# Antibody Fv design against a Fusarium RanBP2-type domain

The target is a RanBP2-type domain-containing protein from the Fusarium solani species complex.

Target sequence: MVKQKEIRDDHKKWRCMQMFRTEVRCYRYNDMDIKQCANCKAKRDAGDEAINANLDKIGKLDRVEKDGTEWWEYD

Starting Fv, numbered sequentially along each chain (H: heavy, L: light; unprefixed residues are the target's): VH: EVKLVESGGGLVQPGGSLTLSCATSGFDFRMYNMYWVRQTPEKRLEWVAYIITPPYPTYYSDAVKGRFTISRDNAKNTLFLQMSRLKSEDTAVYYCARGLFADDDYWGQGTSVTVSS VL: DVVMTQTPLSLPVSLGDQASISCRSSQSLVDDNGNTFLHWYLQKPGQSPKLLIYKASDRASGVPDRFSGSGSGTDFTLKISRVEAEDLGVYFCSQDFLPNLITFGGGTKLEIK

This is the structural model for those sequences.
């Protein structure tokens, strides 16, 4: 199984990929300790990207459960 | 300490060209959308252009579209504005800024451009 | 284009007064999620602009709580509960509702009468 709750050690940041306004993705990098994007205020959600310290994409957020539990799929 | 230092301004004749630079330090430049905003002699603020993080979409105000080019060199932590076919209306102080409209919004001190014959 | 109209153009005050500055946009600045794309800057004499309030009502870090922003839709207000000398300068509202269209108000000069 590729999807997990555990945060990989090199997962330092996330990138907001939510649709910001009409038809524009946000693209903002955020530190992992915030769950609301500093740019567009969207909560971290499915399709957002897992990012390492070098700003490489290392995975994506697969889903968020009702209780806020996040499931990540690492590349 | 965050620093944004604009340079490259000066006096230029109409139709001329200039390239502005914004040297940055004290933060991870790669993480930020970067902006040029200008202030006219009448003290009005006008957005000029911005460039987003990868894949680096760019947006230009209608006043400069087709004449100005925004770019960034992440290896050198530097933002650029290439200006061509300059008009008297482009006379302004040009500010470089990071992260406009978010809590970590920060502006440089500006560089002056005068377009006059 | 989104036109931002500030009133008044000049606002003379005594230190300790409450001040109120209005910004009106030619169209709504609220998206489908309820986020508001209206921001306030202060430019002190000889300085570059500094963000005071973003998203209509959120104070930027380091901004005193005597500054408050309010409003929705097209009509917005910045209030200063007790003006101090360091608050003097020109206040600008700004909007970024659309990604290719950022505009600023014409400014309001806050000055001692």
């Amino acid at each position: 199984m590729v999807k997990q709750k555990e945060i990989r050690d090199d997962h330092k940041k996330w990138r907001c990929m939510q649709m910001f306004r009409t038809e524009v993705r946000c693209y903002r990098y955020n530190d992992m300790d915030i769950k609301q994007c500093a740019n567009c205020k969207a909560k971290r959600d499915a399709g957002d990207e897992a990012i390492n310290a070098n700003l490489d994409k290392i995975g994506k957020l697969d889903r968020v459960e009702k209780d806020g539990t996040e499931w990540w799929e690492y590349d | 300490e965050v620093k944004l230092v604009e340079s490259g301004g000066g006096l230029v004749q109409p139709g001329g060209s200039l390239t502005l630079s914004c040297a940055t330090s004290g933060f991870d430049f790669r993480m930020y959308n970067m902006y040029w905003v200008r202030q006219t002699p009448e003290k009005r603020l006008e957005w000029v252009a911005y460039i987003i993080t990868p894949p680096y979409p760019t947006y230009y105000s209608d006043a400069v579209k087709g004449r100005f080019t925004i770019s960034r060199d992440n290896a050198k932590n530097t933002l650029f504005l290439q200006m061509s076919r300059l008009k008297s209306e482009d006379t302004a102080v040009y500010y470089c800024a990071r992260g406009l409209f978010a809590d970590d919004d920060y502006w440089g001190q500006g560089t002056s451009v005068t377009v006059s014959s | 284009d989104v036109v931002m109209t500030q009133t008044p153009l000049s606002l003379p005050v005594s230190l300790g007064d409450q001040a109120s500055i209005s910004c009106r946009s030619s169209q709504s600045l609220v998206d489908d999620n309820g986020n508001t794309f209206l921001h306030w800057y202060l430019q002190k004499p000889g300085q570059s602009p500094k963000l005071l309030i973003y998203k209509a009502s959120d104070r930027a870090s380091g901004v005193p709580d005597r500054f408050s922003g309010s409003g929705s839709g097209t009509d917005f207000t910045l209030k200063i509960s007790r003006v101090e000398a360091e608050d003097l300068g020109v206040y600008f509202c700004s909007q970024d509702f659309l990604p290719n269209l950022i505009t600023f108000g014409g400014g309001t000069k806050l000055e001692i009468k």

All structures are modeled, so every effect on binding is a prediction rather than a measurement.

## Trial 1

The starting design, the first template, receives three swaps: H:Thr53 to Tyr and H:Tyr59 to Phe in CDR-H2, and L:Pro99 to Glu in CDR-L3. H:Thr53 hydrogen-bonds to Arg15 and the Tyr27 backbone and rests against Tyr29. H:Tyr59 grazes Val24, which L:Pro99 packs against.

The variant ranks worse and has no reliable binding pose. Tyrosine may be too long to replace threonine's bonds to the target strands, though any swap could contribute.

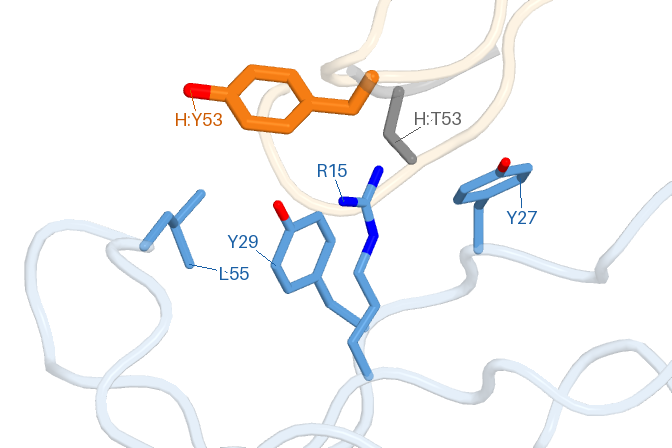
H:Thr53 to Tyr near Arg15, Tyr27 and Tyr29, with the old side chain gray, the new one orange and target residues blue. The close-ups each come from a single predicted structure, whose polar contacts are dashed; the discussion ignores those that don't recur across predictions.

## Trial 2

The swaps are H:Tyr32 to Phe in CDR-H1, H:Ile52 to Val in CDR-H2 and L:Phe97 to Ile in CDR-L3. H:Ile52 lies against Tyr27, while H:Tyr32 and L:Phe97 only brush Arg28 and Arg21, respectively.

The calculation favors this combination, which becomes the template. H:Phe32 packs against Arg28, and the L:Ile97 backbone hydrogen-bonds to Arg21. These gains may outweigh the Tyr27 contacts lost at H:Val52 and H:Pro55.

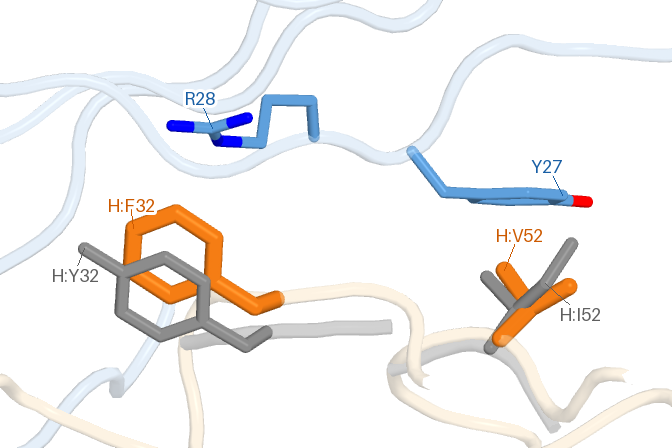
H:Tyr32 to Phe and H:Ile52 to Val, with Tyr27 and Arg28.

## Trial 3

The single swap is L:Phe37 to Gln, replacing a CDR-L1 ring that leans on Phe20 and Arg21.

The ranking is essentially unchanged, and the template stays. Glutamine hardly reaches either residue, but H:Tyr50 gains a hydrogen bond to Arg21, which perhaps compensates.

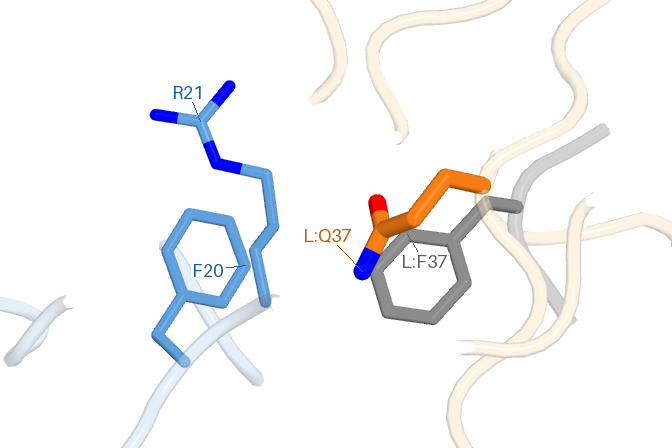
L:Phe37 to Gln, with Phe20 and Arg21.

## Trial 4

This trial combines H:Met31 to Asp, H:Thr53 to Trp and L:Ile97 to Tyr. H:Met31, in CDR-H1, nestles among Lys13, Tyr29, Asn30 and Leu55. H:Thr53 bonds to Arg15 and Tyr27, and the L:Ile97 backbone to Arg21.

The design is strongly disfavored by the calculation, and its placement is uncertain. A charge beside Leu55 and a bulky ring against the strands are both plausible liabilities.

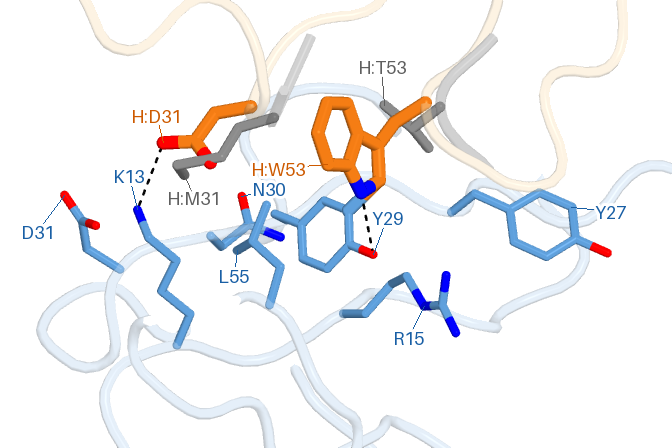
H:Met31 to Asp and H:Thr53 to Trp, with Arg15, Tyr27, Tyr29 and Leu55.

## Trial 5

H:Met31 to Phe alone exchanges the flexible side chain among Lys13, Tyr29, Asn30 and Leu55 for a rigid ring.

It ranks far worse, with no dependable pose. Both residues are hydrophobic, so the problem is probably shape: the site may lack room for a ring.

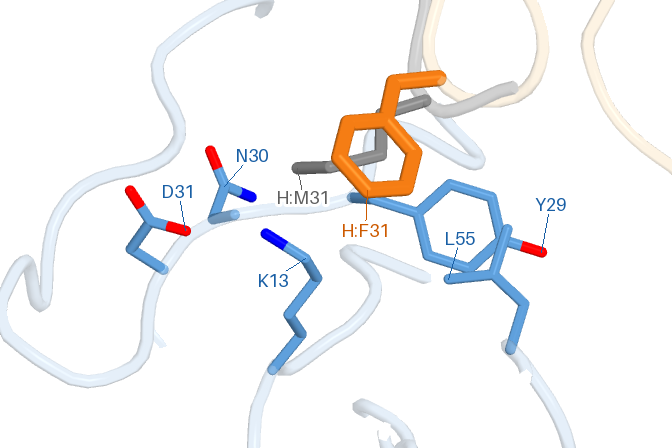
H:Met31 to Phe, with Lys13, Tyr29, Asn30 and Leu55.

## Trial 6

Next comes H:Arg30 to Tyr in CDR-H1. The arginine hydrogen-bonds to the Ala53 backbone and lies along Leu55.

The calculation strongly disfavors the swap and cannot place the Fv confidently. Tyrosine presumably cannot follow this target loop as the long, flexible, charged arginine does.

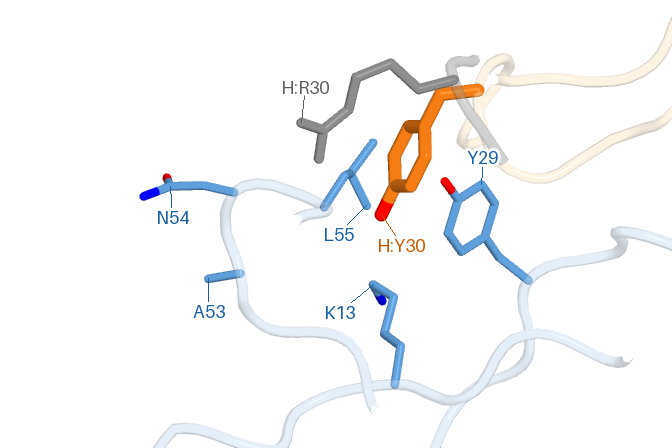
H:Arg30 to Tyr, with Ala53, Asn54 and Leu55.

## Trial 7

H:Arg30 to Val accompanies two CDR-L3 swaps, L:Asp96 to Ser and L:Leu98 to Trp. H:Arg30 contacts Ala53 and Leu55. L:Asp96 holds Arg21 through a salt bridge and a backbone hydrogen bond, while L:Leu98 skims it.

The result ranks much worse and lacks a trustworthy pose. Valine is short and serine cannot form a salt bridge, so the Fv may lose its grip at two sites.

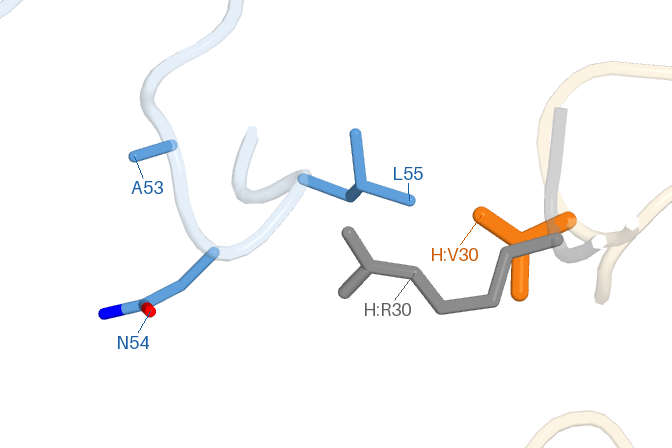
H:Arg30 to Val, with Ala53, Asn54 and Leu55.

## Trial 8

The swaps are H:Met31 to Ile, H:Ala102 to Gly and L:Ile97 to Thr. H:Met31 sits against Lys13, Tyr29, Asn30 and Leu55; H:Ala102, in CDR-H3, lightly touches Ala38 and Asn39; and the L:Ile97 backbone bonds to Arg21.

Together they rank far worse, leaving the pose unresolved. Glycine could loosen CDR-H3, but the contacts do not identify a cause.

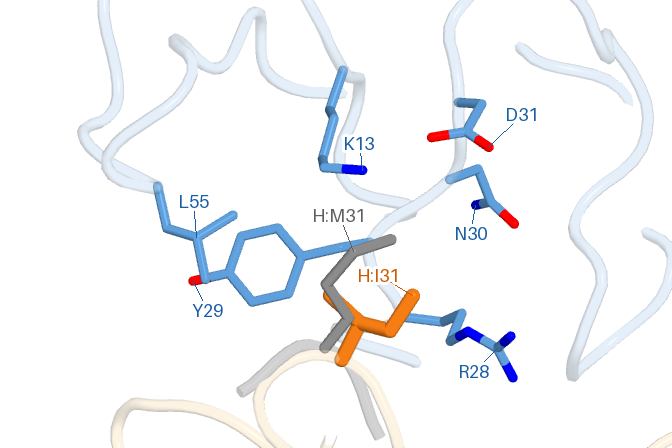
H:Met31 to Ile, with Lys13, Tyr29, Asn30 and Leu55.

## Trial 9

H:Thr53 to Tyr returns on its own, replacing the residue that bonds to Arg15 and Tyr27 and packs against Tyr29.

This swap is heavily disfavored by the calculation, again without a reliable pose. Tyrosine keeps a hydroxyl but holds it much farther out, suggesting that the site needs a compact polar residue.

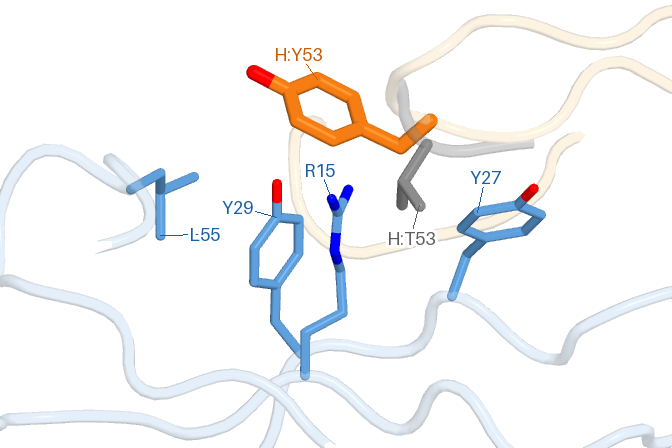
H:Thr53 to Tyr, with Arg15, Tyr27 and Tyr29.

## Trial 10

This trial makes H:Pro54 to Glu in CDR-H2, H:Asp104 to Trp in CDR-H3 and L:Lys55 to Leu in CDR-L2. H:Pro54 meets Tyr29 and bonds to Arg15 through its backbone. H:Asp104 forms a salt bridge with Arg28, and L:Lys55 brushes Phe20, Asn39 and Lys41.

The variant ranks worse. H:Glu54 keeps the backbone bond but leaves Tyr29, and H:Trp104 finds no lasting partner. H:Phe32 loses Arg28, and CDR-H1 also loses Ala53 and Asn30. New packing by L:Leu55 (Lys41), H:Leu100 (Arg28, Asn39) and H:Pro55 (Tyr27) apparently cannot offset these losses and the missing salt bridge.

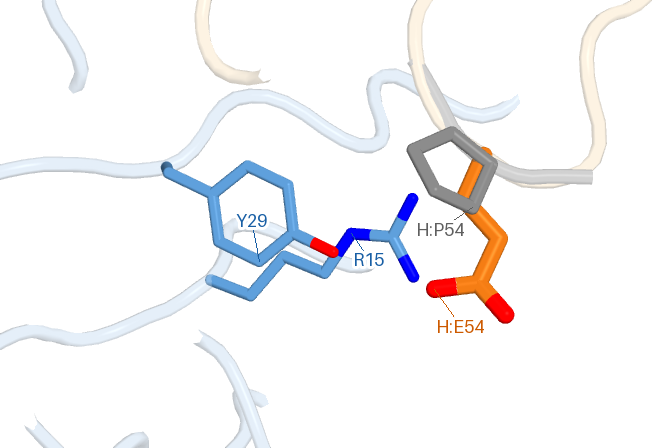
H:Pro54 to Glu, with Arg15 and Tyr29.

## Trial 11

Here the swaps are H:Phe32 to Tyr, H:Thr58 to Ser and L:Phe37 to Trp. H:Phe32 packs against Arg28 and L:Phe37 against Phe20 and Arg21, whereas H:Thr58, in CDR-H2, has no consistent contact.

The calculation disfavors the set. The pose shifts, with L:Trp37 meeting Lys41 instead and neither H:Tyr32 nor H:Ser58 engaging the target. CDR-H2 gains packing against Tyr27 and Phe20, but CDR-H1 loses contacts with Tyr29, Asn30 and Ala53. The larger tryptophan may drive the shift.

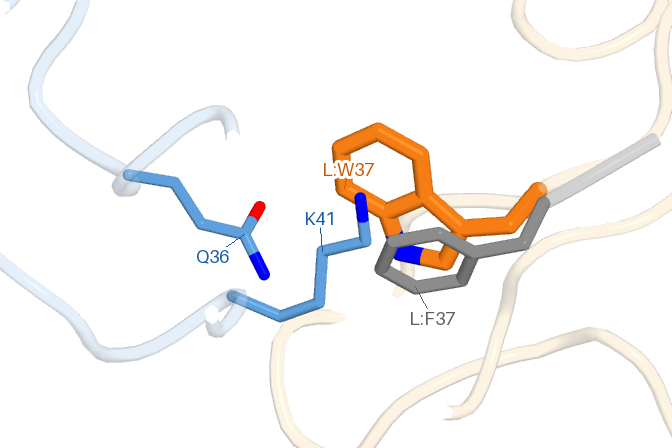
L:Phe37 to Trp, with Gln36 and Lys41 and the old binder laid onto the new pose.

## Trial 12

The heavy chain receives H:Arg30 to Lys, H:Ala102 to Ser and H:Asp104 to Thr. The old residues respectively contact Ala53 and Leu55, graze Ala38 and Asn39, and pair with Arg28.

This design ranks far worse and cannot be placed reliably. Lysine preserves charge but lacks arginine's flat guanidinium group, and threonine cannot sustain the salt bridge. Either loss could matter.

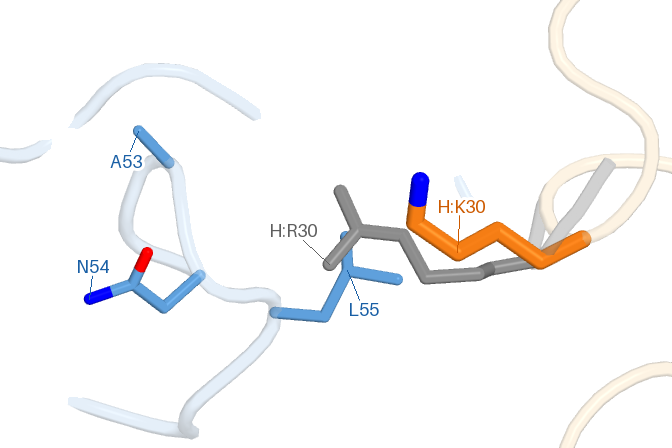
H:Arg30 to Lys, with Ala53, Asn54 and Leu55.

## Trial 13

H:Met31 to Ile is paired with H:Gly99 to Asn and L:Leu98 to Arg. H:Met31 contacts Lys13, Tyr29, Asn30 and Leu55. H:Gly99, in CDR-H3, has no regular partner, and L:Leu98 just reaches Arg21.

The combination ranks far better and becomes the template. H:Ile31 retains Tyr29 and Leu55 and adds a backbone hydrogen bond to Arg28. H:Asn99 brushes Arg28, Ala38 and Asn39, while L:Arg98 brushes Arg21, Thr22 and Glu23. H:Tyr35 and H:Tyr50 now hydrogen-bond to Arg21, although the H:Arg30 bond to Ala53 and the L:Asp96 backbone bond disappear.

Better enclosure of Arg21 may explain the gain. No swap is isolated, and the contrast with trial 8 shows that the outcome with H:Ile31 depends on its companions.

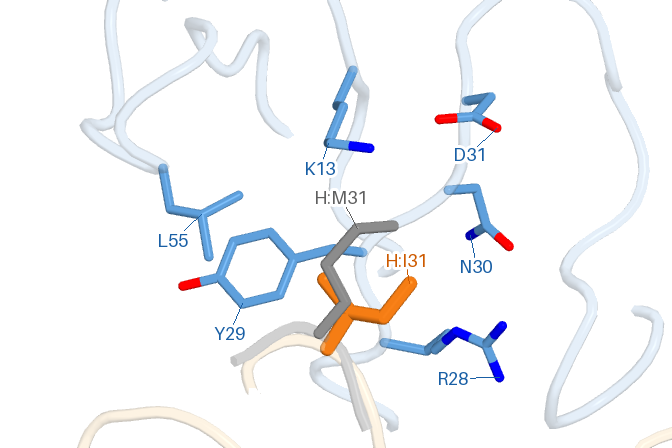
H:Met31 to Ile, with Arg28, Tyr29 and Leu55.

## Trial 14

The same positions change again: H:Ile31 to Phe, H:Asn99 to Thr and L:Arg98 to Gln. H:Ile31 engages Arg28, Tyr29 and Leu55, while the other two make only light contacts, around Asn39 and Thr22 respectively.

The calculation strongly disfavors the variant and finds no convincing pose. Crowding by H:Phe31 would agree with trial 5, though the other swaps may contribute.

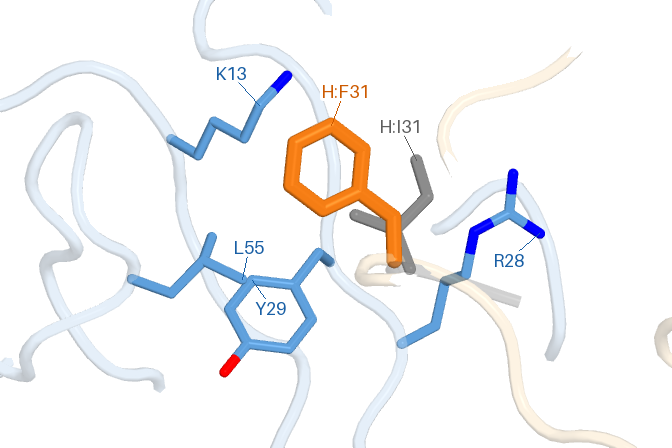
H:Ile31 to Phe, with Arg28, Tyr29 and Leu55.

## Trial 15

The swaps are H:Tyr59 to Ser, L:Asp58 to Lys and L:Ile102 to Val. H:Tyr59 now packs against Val24; L:Asp58, in CDR-L2, forms a salt bridge with Lys41; and L:Ile102, in CDR-L3, grazes Arg21.

The design ranks much worse, with an uncertain pose. Placing lysine opposite Lys41 probably turns attraction into repulsion, and serine offers Val24 little surface.

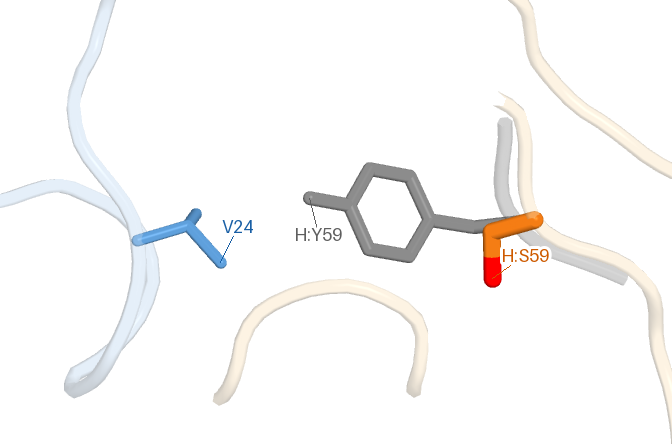
H:Tyr59 to Ser, with Val24 and the variant laid onto the earlier design's pose.

## Trial 16

L:Phe37 to Tyr adds a hydroxyl to the ring lying against Phe20 and Arg21.

The swap is favored by the calculation and enters the template. Tyrosine preserves both contacts and hydrogen-bonds to the Arg21 backbone. That bond likely explains the gain, since tyrosine supplies polarity without giving up packing as glutamine does.

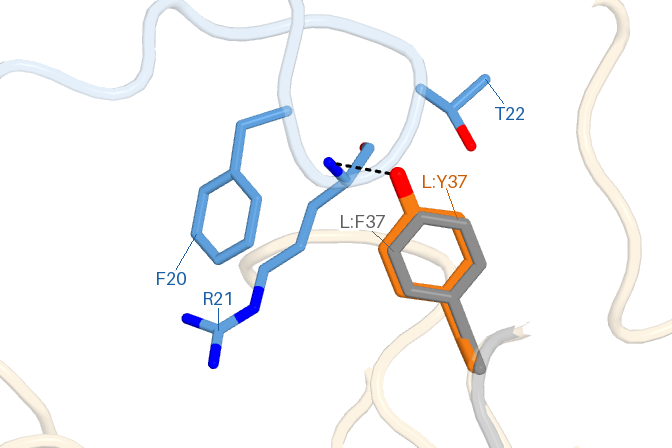
L:Phe37 to Tyr, with Phe20, Arg21 and Thr22.

## Trial 17

This trial combines H:Arg30 to Lys, H:Phe32 to Tyr and L:Arg98 to Ser. H:Arg30 rests on Leu55 and H:Phe32 on Arg28. L:Arg98 now packs against Thr22 and forms a salt bridge with Glu23.

The variant ranks far worse and yields no reliable pose. Serine cannot maintain the salt bridge, and both heavy-chain swaps appear in earlier disfavored sets, so the cause may be shared.

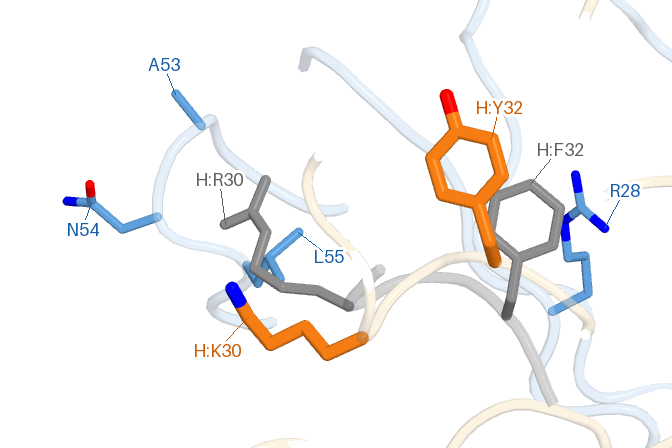
H:Arg30 to Lys and H:Phe32 to Tyr, with Arg28, Ala53 and Leu55.

## What the target wants from a binder

The best design is the template from trial 16, which ranks far better than the start and has a confidently predicted interface. It carries H:Ile31, H:Phe32, H:Val52, H:Asn99, L:Tyr37, L:Ile97 and L:Arg98.

Final sequence: VH: EVKLVESGGGLVQPGGSLTLSCATSGFDFRIFNMYWVRQTPEKRLEWVAYIVTPPYPTYYSDAVKGRFTISRDNAKNTLFLQMSRLKSEDTAVYYCARNLFADDDYWGQGTSVTVSS VL: DVVMTQTPLSLPVSLGDQASISCRSSQSLVDDNGNTYLHWYLQKPGQSPKLLIYKASDRASGVPDRFSGSGSGTDFTLKISRVEAEDLGVYFCSQDIRPNLITFGGGTKLEIK

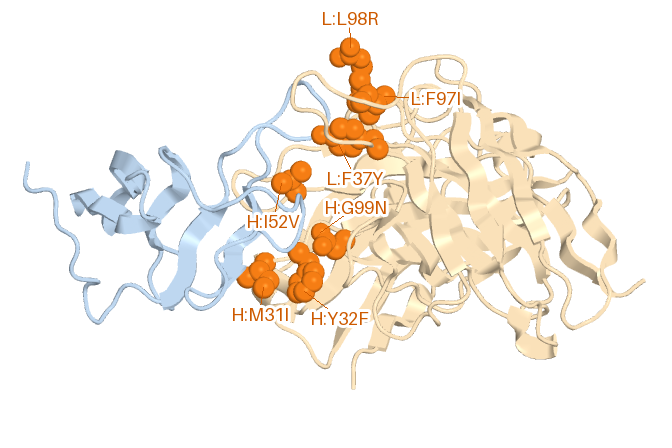
The final complex, with the target pale blue, the binder pale orange and side chains that differ from the start as orange spheres.

Along the target's strands, the predictions favor close-fitting residues: small, polar H:Thr53 for Arg15 and Tyr27, H:Pro54 against Tyr29, and an aliphatic side chain at H:31 between Tyr29 and Leu55. H:Arg30 flanks Leu55, and H:Phe32 covers Arg28.

Around Arg21, they favor tyrosines that both pack and hydrogen-bond, at H:35, H:50 and L:37. Complementary charges complete the interface: H:Asp104 with Arg28, L:Asp96 with Arg21, L:Asp58 with Lys41 and L:Arg98 with Glu23.

The clearest swaps to avoid are aromatic rings at H:30, H:31 and H:53, each strongly disfavored alone. Removing a salt bridge or placing tryptophan at L:37 also appears unfavorable, although that evidence comes only from combined swaps.